Researcher: The target is a ferredoxin from Desulfofustis: MSAFRSDGSGRSGTRRRLVVDVGACSRCGGCVELVPEIFRLRDDTGLIEIIDGAVLDEEAIAEAMKYCPEDCIYWEDE

The starting design is an 80-residue minibinder: SLEMRRIRLLRLMLRMFRDNPHYVDKYPEFRRTFRLDEEAFRRAESDVDFLRRIEAMGFERFEELFARFIELLKEERRRQ

A model of the two together, with the target as the first chain:
């Protein structure tokens, strides 16, 4: 299985996956407001999702995480 | 851009308090600093009203207080 990530900035070559814990999410919409190029509220489910093919700008994601009141956005090592 | 970031943070704050007015009463440091109560947030009519207040206090000060408010919400969540 080939790697799906093209981010060359990973620590020690570790690949990371961006995660939204929708069970913990209060649906405040902050991540969508701050970083609409990465996060969207899906109308049919009412859940926050990461936009397919979005460029995962680490600084933008850090801002979304900073203002997330539920801490439901995080990086997960693979 | 800095201007876009300021608008986005302002909109986030207004939406959070509009949807969750009880937060104002739970965080009195934030309420006293912004001189807001639950009813003021429920009746906020436009971004302009709050933008003028933020401009008077300084946007860096606003960011600091808003970030602190978010940290208090996170602390409350962890206790539940």
């Amino acid at each position: 299985m080939s790697a799906f990530r093209s981010d060359g900035s990973g620590r020690s070559g570790t690949r990371r996956r961006l995660v939204v814990d929708v069970g913990a999410c209060s649906r405040c919409g902050g991540c969508v407001e701050l970083v609409p190029e990465i996060f969207r509220l899906r109308d049919d489910t009412g859940l926050i999702e990461i936009i397919d093919g979005a460029v995962l700008d680490e600084e933008a994601i850090a801002e979304a995480m900073k203002y997330c009141p539920e801490d439901c956005i995080y990086w997960e090592d693979e | 851009s800095l201007e876009m970031r300021r608008i986005r943070l302002l909109r986030l704050m207004l939406r959070m308090f509009r949807d969750n007015p009880h937060y104002v009463d739970k965080y009195p440091e934030f309420r006293r600093t912004f001189r807001l109560d639950e009813e003021a947030f429920r009746r906020a009519e436009s971004d302009v009203d709050f933008l003028r207040r933020i401009e008077a206090m300084g946007f860096e000060r606003f960011e600091e207080l808003f970030a602190r408010f978010i940290e208090l919400l996170k602390e409350e969540r962890r206790r539940q």

How does it sit?

Modeller: It binds through helices 1 and 5. Binder Leu9, Phe66 and Ile70 gather around target Tyr67, Leu12 rests on target Gly30 and Leu34, and Met16 on target Pro69. Binder Arg5, Arg15, Lys74, Arg77 and Arg78 form salt bridges with acidic target residues. All structures and outcomes here are computed, not measured.

Researcher: Take the binder mutant p.Arg15Phe + p.Lys74Asp. Arg15 pairs with target Glu33, Lys74 with target Asp71, and both hydrogen-bond to target backbone. Does it bind more or less avidly?

Modeller: Less avidly, the prediction suggests, with no reliable pose. Two positive charges go, and aspartate would probably repel target Asp71.

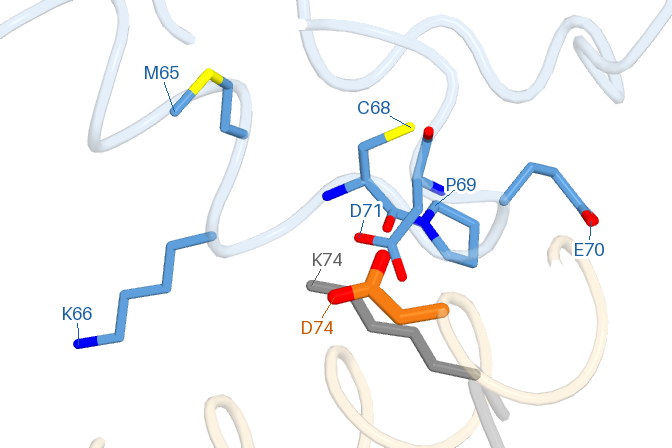
The p.Lys74Asp site near target Met65, Pro69 and Asp71, with the old side chain gray, the new one orange and target residues blue. The close-ups each come from a single predicted structure, whose polar contacts are dashed; a bond that most other predictions lack is treated as absent in the text.

Researcher: In p.Arg5His + p.Arg77Lys, the old arginines pair with target Glu63 and Glu70, respectively. Is complex formation favoured or disfavoured?

Modeller: Favoured in the model, so this becomes the running best. His5 hydrogen-bonds to target Glu63, and Lys77 keeps the salt bridge. The contacts don't explain the gain.

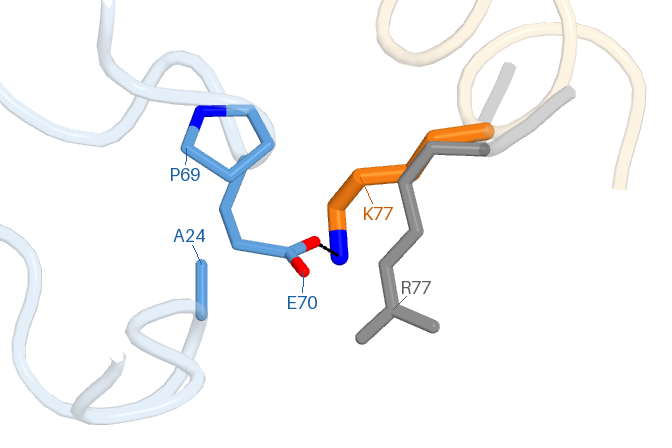
The p.Arg77Lys site with target Pro69 and Glu70.

Researcher: Binder Arg8 lies against target Leu34 and Pro36, hydrogen-bonding to the former's backbone, while binder Glu63 grazes target Tyr67. Does p.Arg8Gln + p.Glu63Tyr disrupt association?

Modeller: Yes, severely, by prediction, and no convincing pose emerges. Glutamine may lack arginine's reach, though the bulky tyrosine could also be responsible.

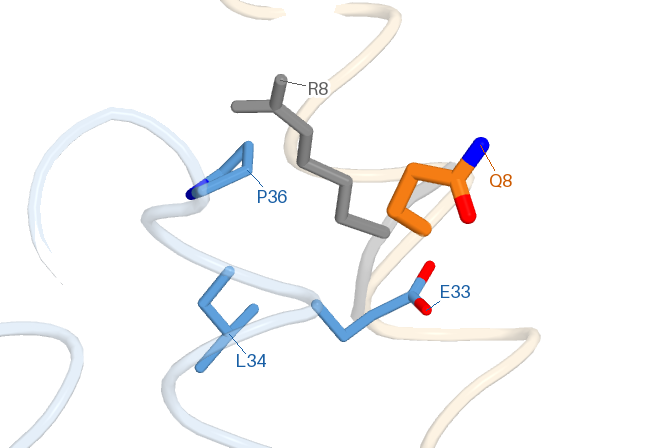
The p.Arg8Gln site with target Glu33, Leu34 and Pro36.

Researcher: Arg11 touches target Glu33, and Ala67 touches target Tyr67. Is my colleague right that p.Arg11Lys + p.Ala67Gly binds more poorly than the running best?

Modeller: No, predicted binding is comparable, and the running best stands. Lys11 gains a salt bridge to target Glu33, while Gly67 nearly loses contact. The effects may cancel.

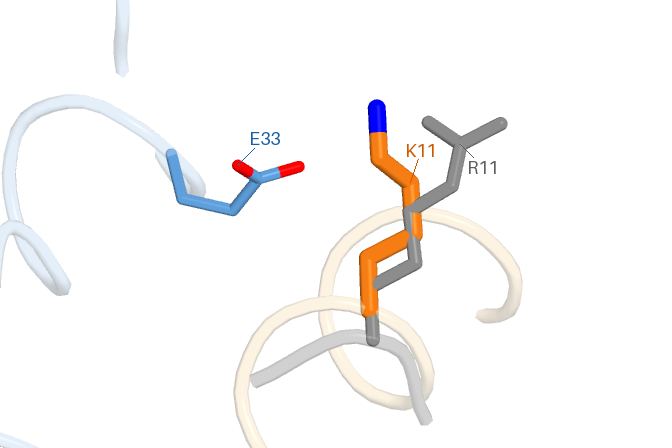
The p.Arg11Lys site with target Glu33.

Researcher: p.Arg8Leu + p.Lys77Ile replaces the arginine on target Leu34 and Pro36 and the lysine paired with target Glu70. Is binding more or less avid?

Modeller: Far less avid, it is predicted, with no dependable pose. These hydrocarbon side chains can supply neither the hydrogen bond nor the salt bridge, which may explain it.

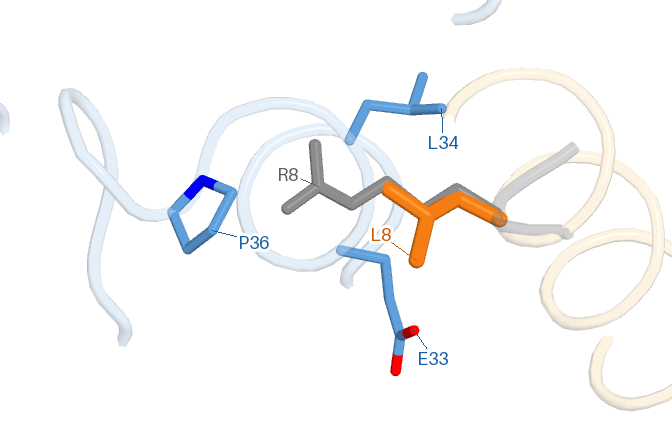
The p.Arg8Leu site with target Glu33, Leu34 and Pro36.

Researcher: Leu73 rests on target Pro69, beside Lys77's bridge to target Glu70. Does p.Leu73Ala + p.Lys77Val favour the complex?

Modeller: The model strongly disfavours it and cannot place the binder with confidence. Both side chains shorten, probably sacrificing packing and charge pairing together.

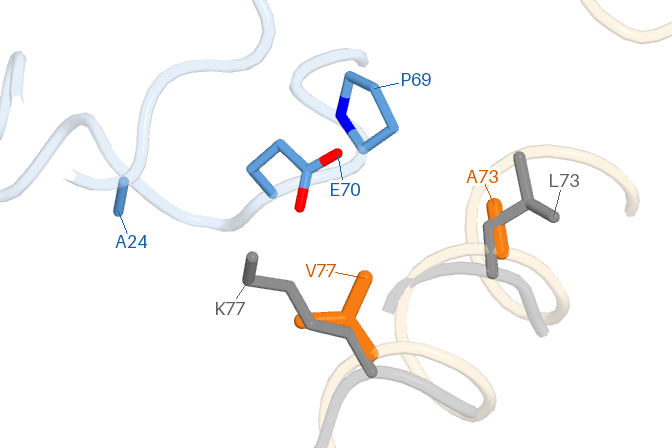
The p.Leu73Ala + p.Lys77Val sites with target Pro69 and Glu70.

Researcher: p.Arg15Phe + p.Leu73Met alters the residues holding target Cys28 and Glu33, and target Pro69, respectively. Is association disrupted?

Modeller: Yes, badly, in the prediction, and the pose is uncertain. Methionine is a mild substitute for leucine, so I suspect the loss of Arg15's polar contacts.

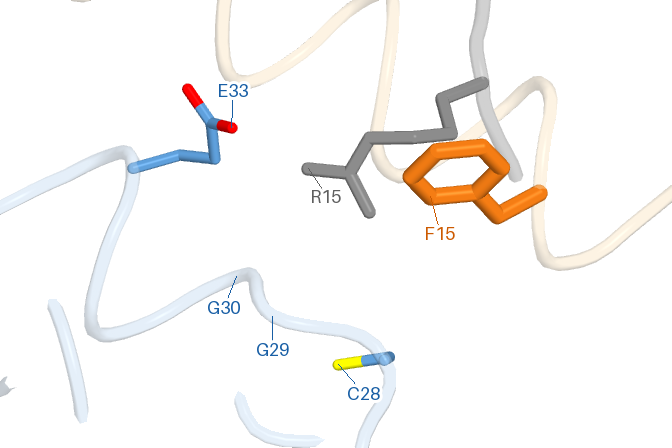
The p.Arg15Phe site with target Cys28 and Glu33.

Researcher: Leu12 sits on target Gly30 and Leu34, and Lys77 on target Glu70. My colleague expects p.Leu12Phe + p.Lys77Phe to bind more poorly. Does it?

Modeller: No, computed binding is similar, so nothing is carried forward. The pose changes, however: Phe12 meets target Cys28, Gly30 and Tyr67, while Phe77 moves to target Ala62, Glu63, Lys66 and Tyr67. New packing may offset the lost salt bridge.

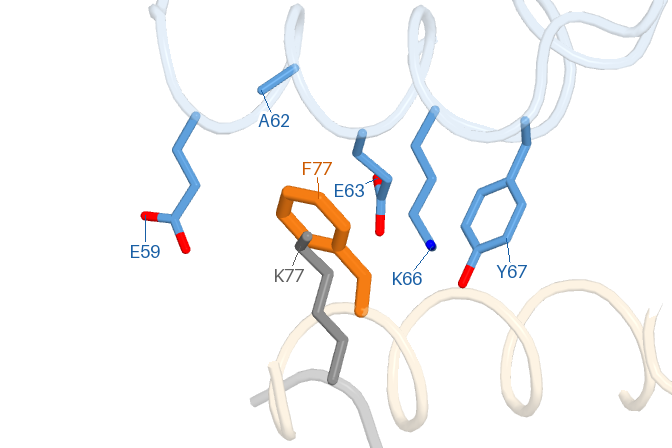
The p.Lys77Phe site with target Ala62, Glu63, Lys66 and Tyr67.

Researcher: Binder Phe66 and Ala67 both lean on target Tyr67. After p.Phe66Thr + p.Ala67Glu, is binding more or less avid?

Modeller: Much less avid, the model suggests, with no settled pose. Losing a ring and adding a charge probably spoils the packing around that tyrosine.

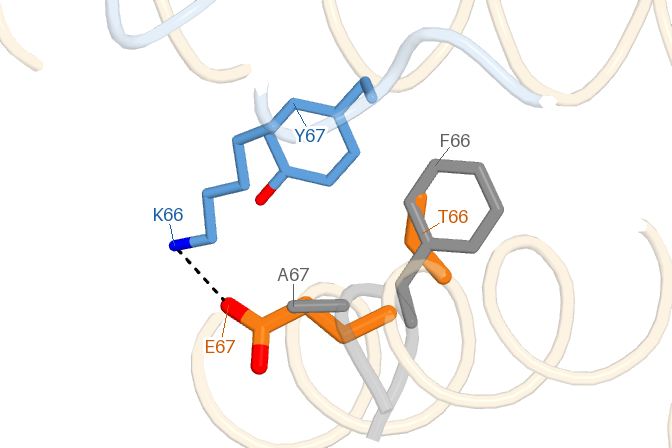
The p.Phe66Thr + p.Ala67Glu sites with target Lys66 and Tyr67.

Researcher: His5 hydrogen-bonds to target Glu63, and Phe66 contacts target Tyr67. Is complex formation favoured by p.His5Leu + p.Phe66Gln?

Modeller: It is heavily disfavoured in the prediction, and no pose is trustworthy. Both swaps look mismatched: a greasy residue faces a carboxylate, and a polar one faces a ring.

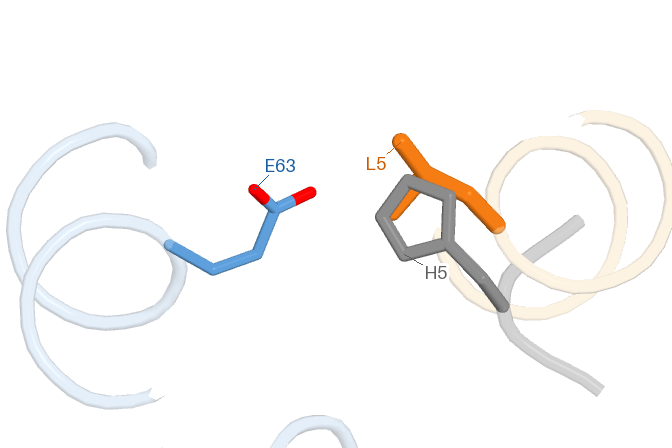
The p.His5Leu site with target Glu63.

Researcher: Does p.Arg15Glu + p.Glu63Val disrupt association? Arg15 holds target Cys28 and Glu33, while binder Glu63 only brushes target Tyr67.

Modeller: Yes, the predicted disruption is large, leaving no clear pose. Reversing the charge opposite target Glu33 is the likelier cause.

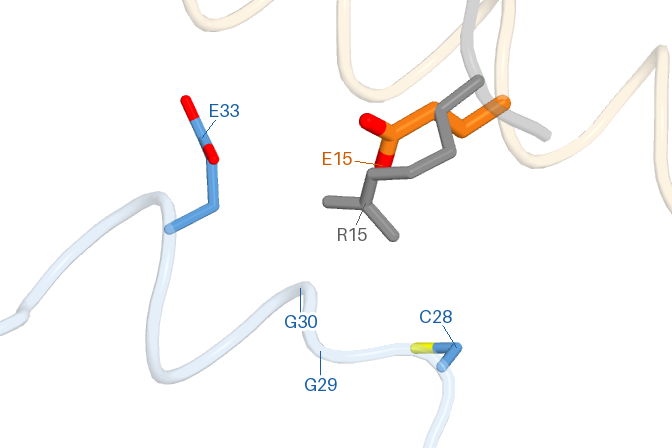
The p.Arg15Glu site with target Cys28 and Glu33.

Researcher: p.His5Arg + p.Leu12Tyr changes the histidine on target Glu63 and the leucine on target Gly30 and Leu34. Does it bind more poorly, as my colleague thinks?

Modeller: No, it is predicted to bind more strongly and becomes the running best. Arg5 restores its salt bridge. Tyr12 packs against target Cys28, Gly30, Glu33 and Tyr67, and hydrogen-bonds to that tyrosine's backbone. Phenylalanine lacks the hydroxyl, which may matter, but neither mutation is isolated.

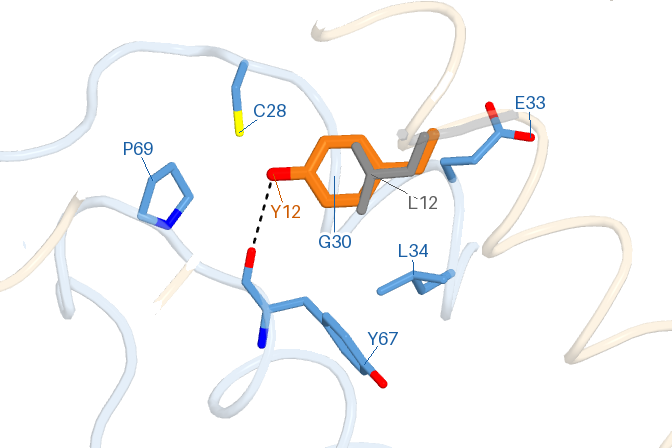
The p.Leu12Tyr site with target Cys28, Gly30, Glu33 and Tyr67.

Researcher: Glu3 has no lasting target contact, while Lys74 lies on target Pro69 and pairs with target Asp71. Is p.Glu3Arg + p.Lys74Arg more or less avid?

Modeller: More avid, by prediction, and both mutations join the running best. Arg3 makes no lasting contact either. Arg74 trades the salt bridge for hydrogen bonds to the backbone of target Met65, Lys66 and Cys68. Its guanidinium group has several donors, which plausibly suits these carbonyls.

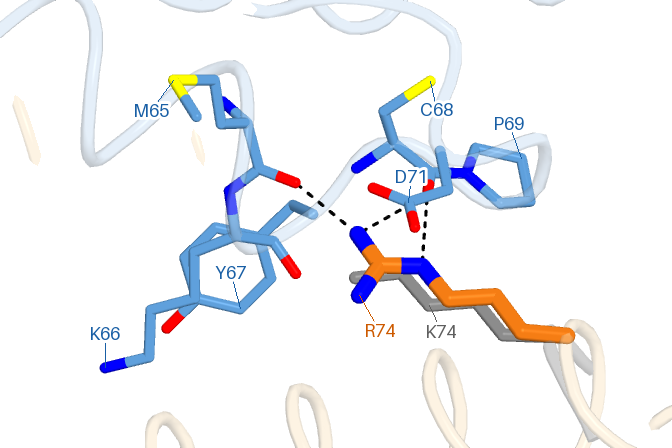
The p.Lys74Arg site with target Met65, Lys66, Cys68 and Asp71.

Researcher: Arg11 now hardly reaches target Glu33, and Lys77 still pairs with target Glu70. Does p.Arg11Phe + p.Lys77Glu favour or disfavour the complex?

Modeller: It greatly disfavours it in the model, which finds no reliable pose. Glu77 would probably repel target Glu70.

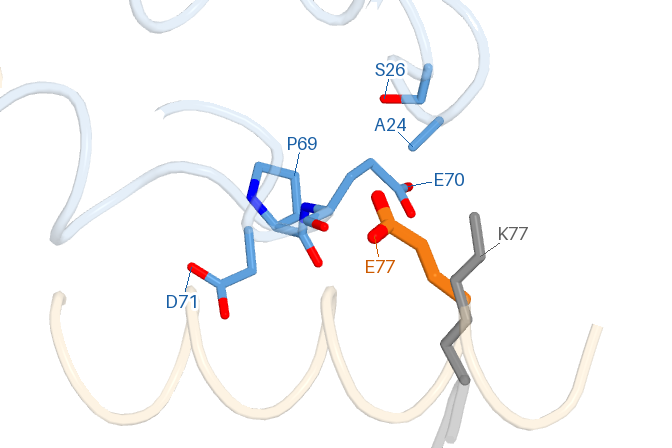
The p.Lys77Glu site with target Pro69, Glu70 and Asp71.

Researcher: p.Phe66Ile + p.Lys77Arg changes the contacts with target Tyr67 and Glu70, respectively. Is association disrupted?

Modeller: Yes, predicted association drops sharply, with no convincing pose. Arg77 forms that salt bridge in the starting design, so losing the Phe66 ring is the stronger suspect.

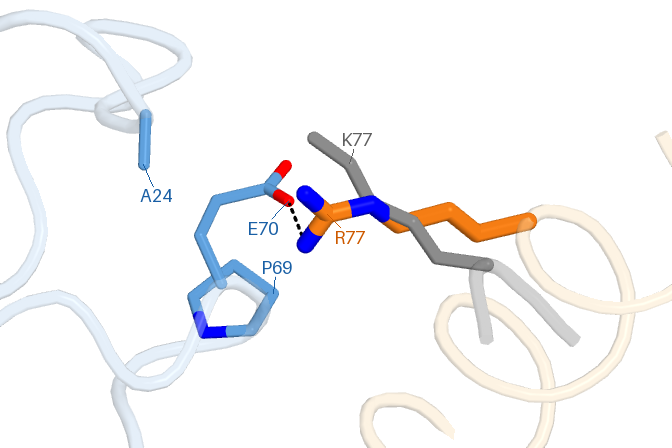
The p.Lys77Arg site with target Pro69 and Glu70.

Researcher: Pro21 in helix 2 and Asp37 in helix 3 have no lasting target contacts. Is my colleague right that p.Pro21Arg + p.Asp37Leu binds more poorly?

Modeller: No, modelled binding is stronger, making this the running best. Neither new residue engages the target. Elsewhere, Arg5 gains contact with target Ala60, Met16 with target Pro69, and Arg74 pairs with target Asp71, while Arg15 loses a hydrogen bond to target Gly29. The effect seems indirect, perhaps through helix shape or a more positive net charge.

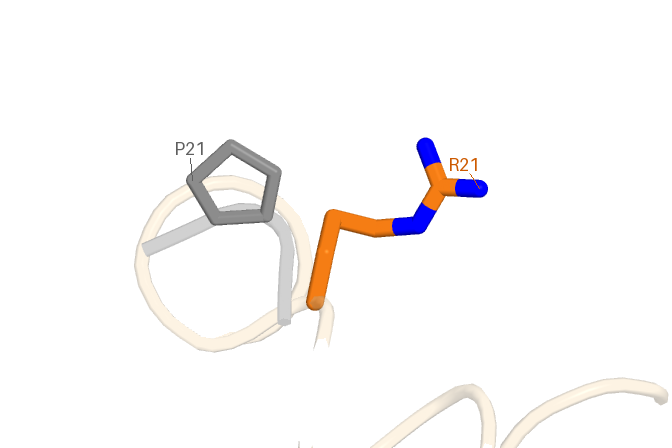
The p.Pro21Arg site, with no target residue close enough to draw.

Researcher: With p.Arg15Phe + p.Phe66Met, replacing the arginine on target Cys28 and Glu33 and the ring on target Tyr67, is binding more or less avid?

Modeller: Far less avid, the prediction indicates. Met66 still meets target Tyr67 and Ile70 gains contact with target Pro69, but Phe15 merely skims target Cys28. Losing the salt bridge and hydrogen bond probably costs most.

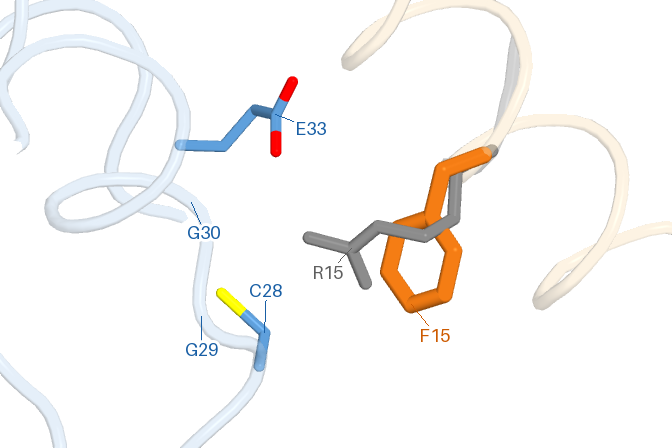
The p.Arg15Phe site with target Cys28, Gly29 and Glu33.

Researcher: Which design comes out best?

Modeller: The one carrying p.Glu3Arg + p.Leu12Tyr + p.Pro21Arg + p.Asp37Leu + p.Lys74Arg + p.Arg77Lys. It is predicted to bind far better than the start, with a confidently modelled interface: SLRMRRIRLLRYMLRMFRDNRHYVDKYPEFRRTFRLLEEAFRRAESDVDFLRRIEAMGFERFEELFARFIELLREEKRRQ

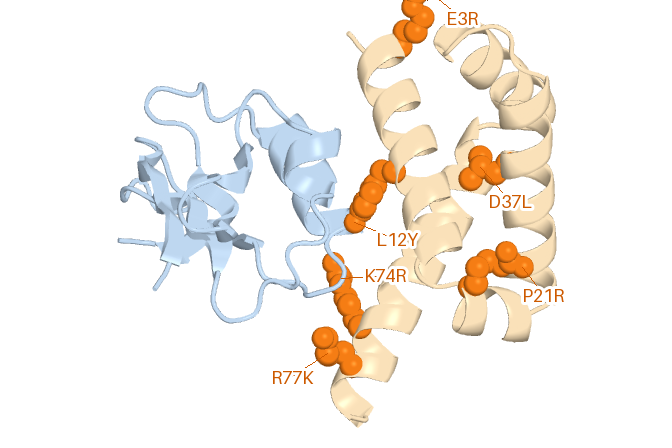
The final complex, with the target pale blue, the binder pale orange and side chains that differ from the start as orange spheres.

Researcher: What does this target want from a binder?

Modeller: The predictions favour a hydrophobic centre ringed by positive charge. Binder Leu9, Phe66 and Ile70 pack around target Tyr67, Met16 covers target Pro69, and Tyr12 combines ring packing with a backbone hydrogen bond. Around them, Arg5, Arg8, Arg15, Arg74 and Lys77 pair with target Glu63, Glu37, Glu33, Asp71 and Glu70, respectively. Arginine looks especially suitable at 15 and 74, where it also bonds to target backbone.

They argue against acids at binder positions 15, 74 and 77, aliphatic residues at 5 or 77, and replacing Arg8, Arg15 or Phe66. Every mutant changes two residues, so each single-position preference remains an inference.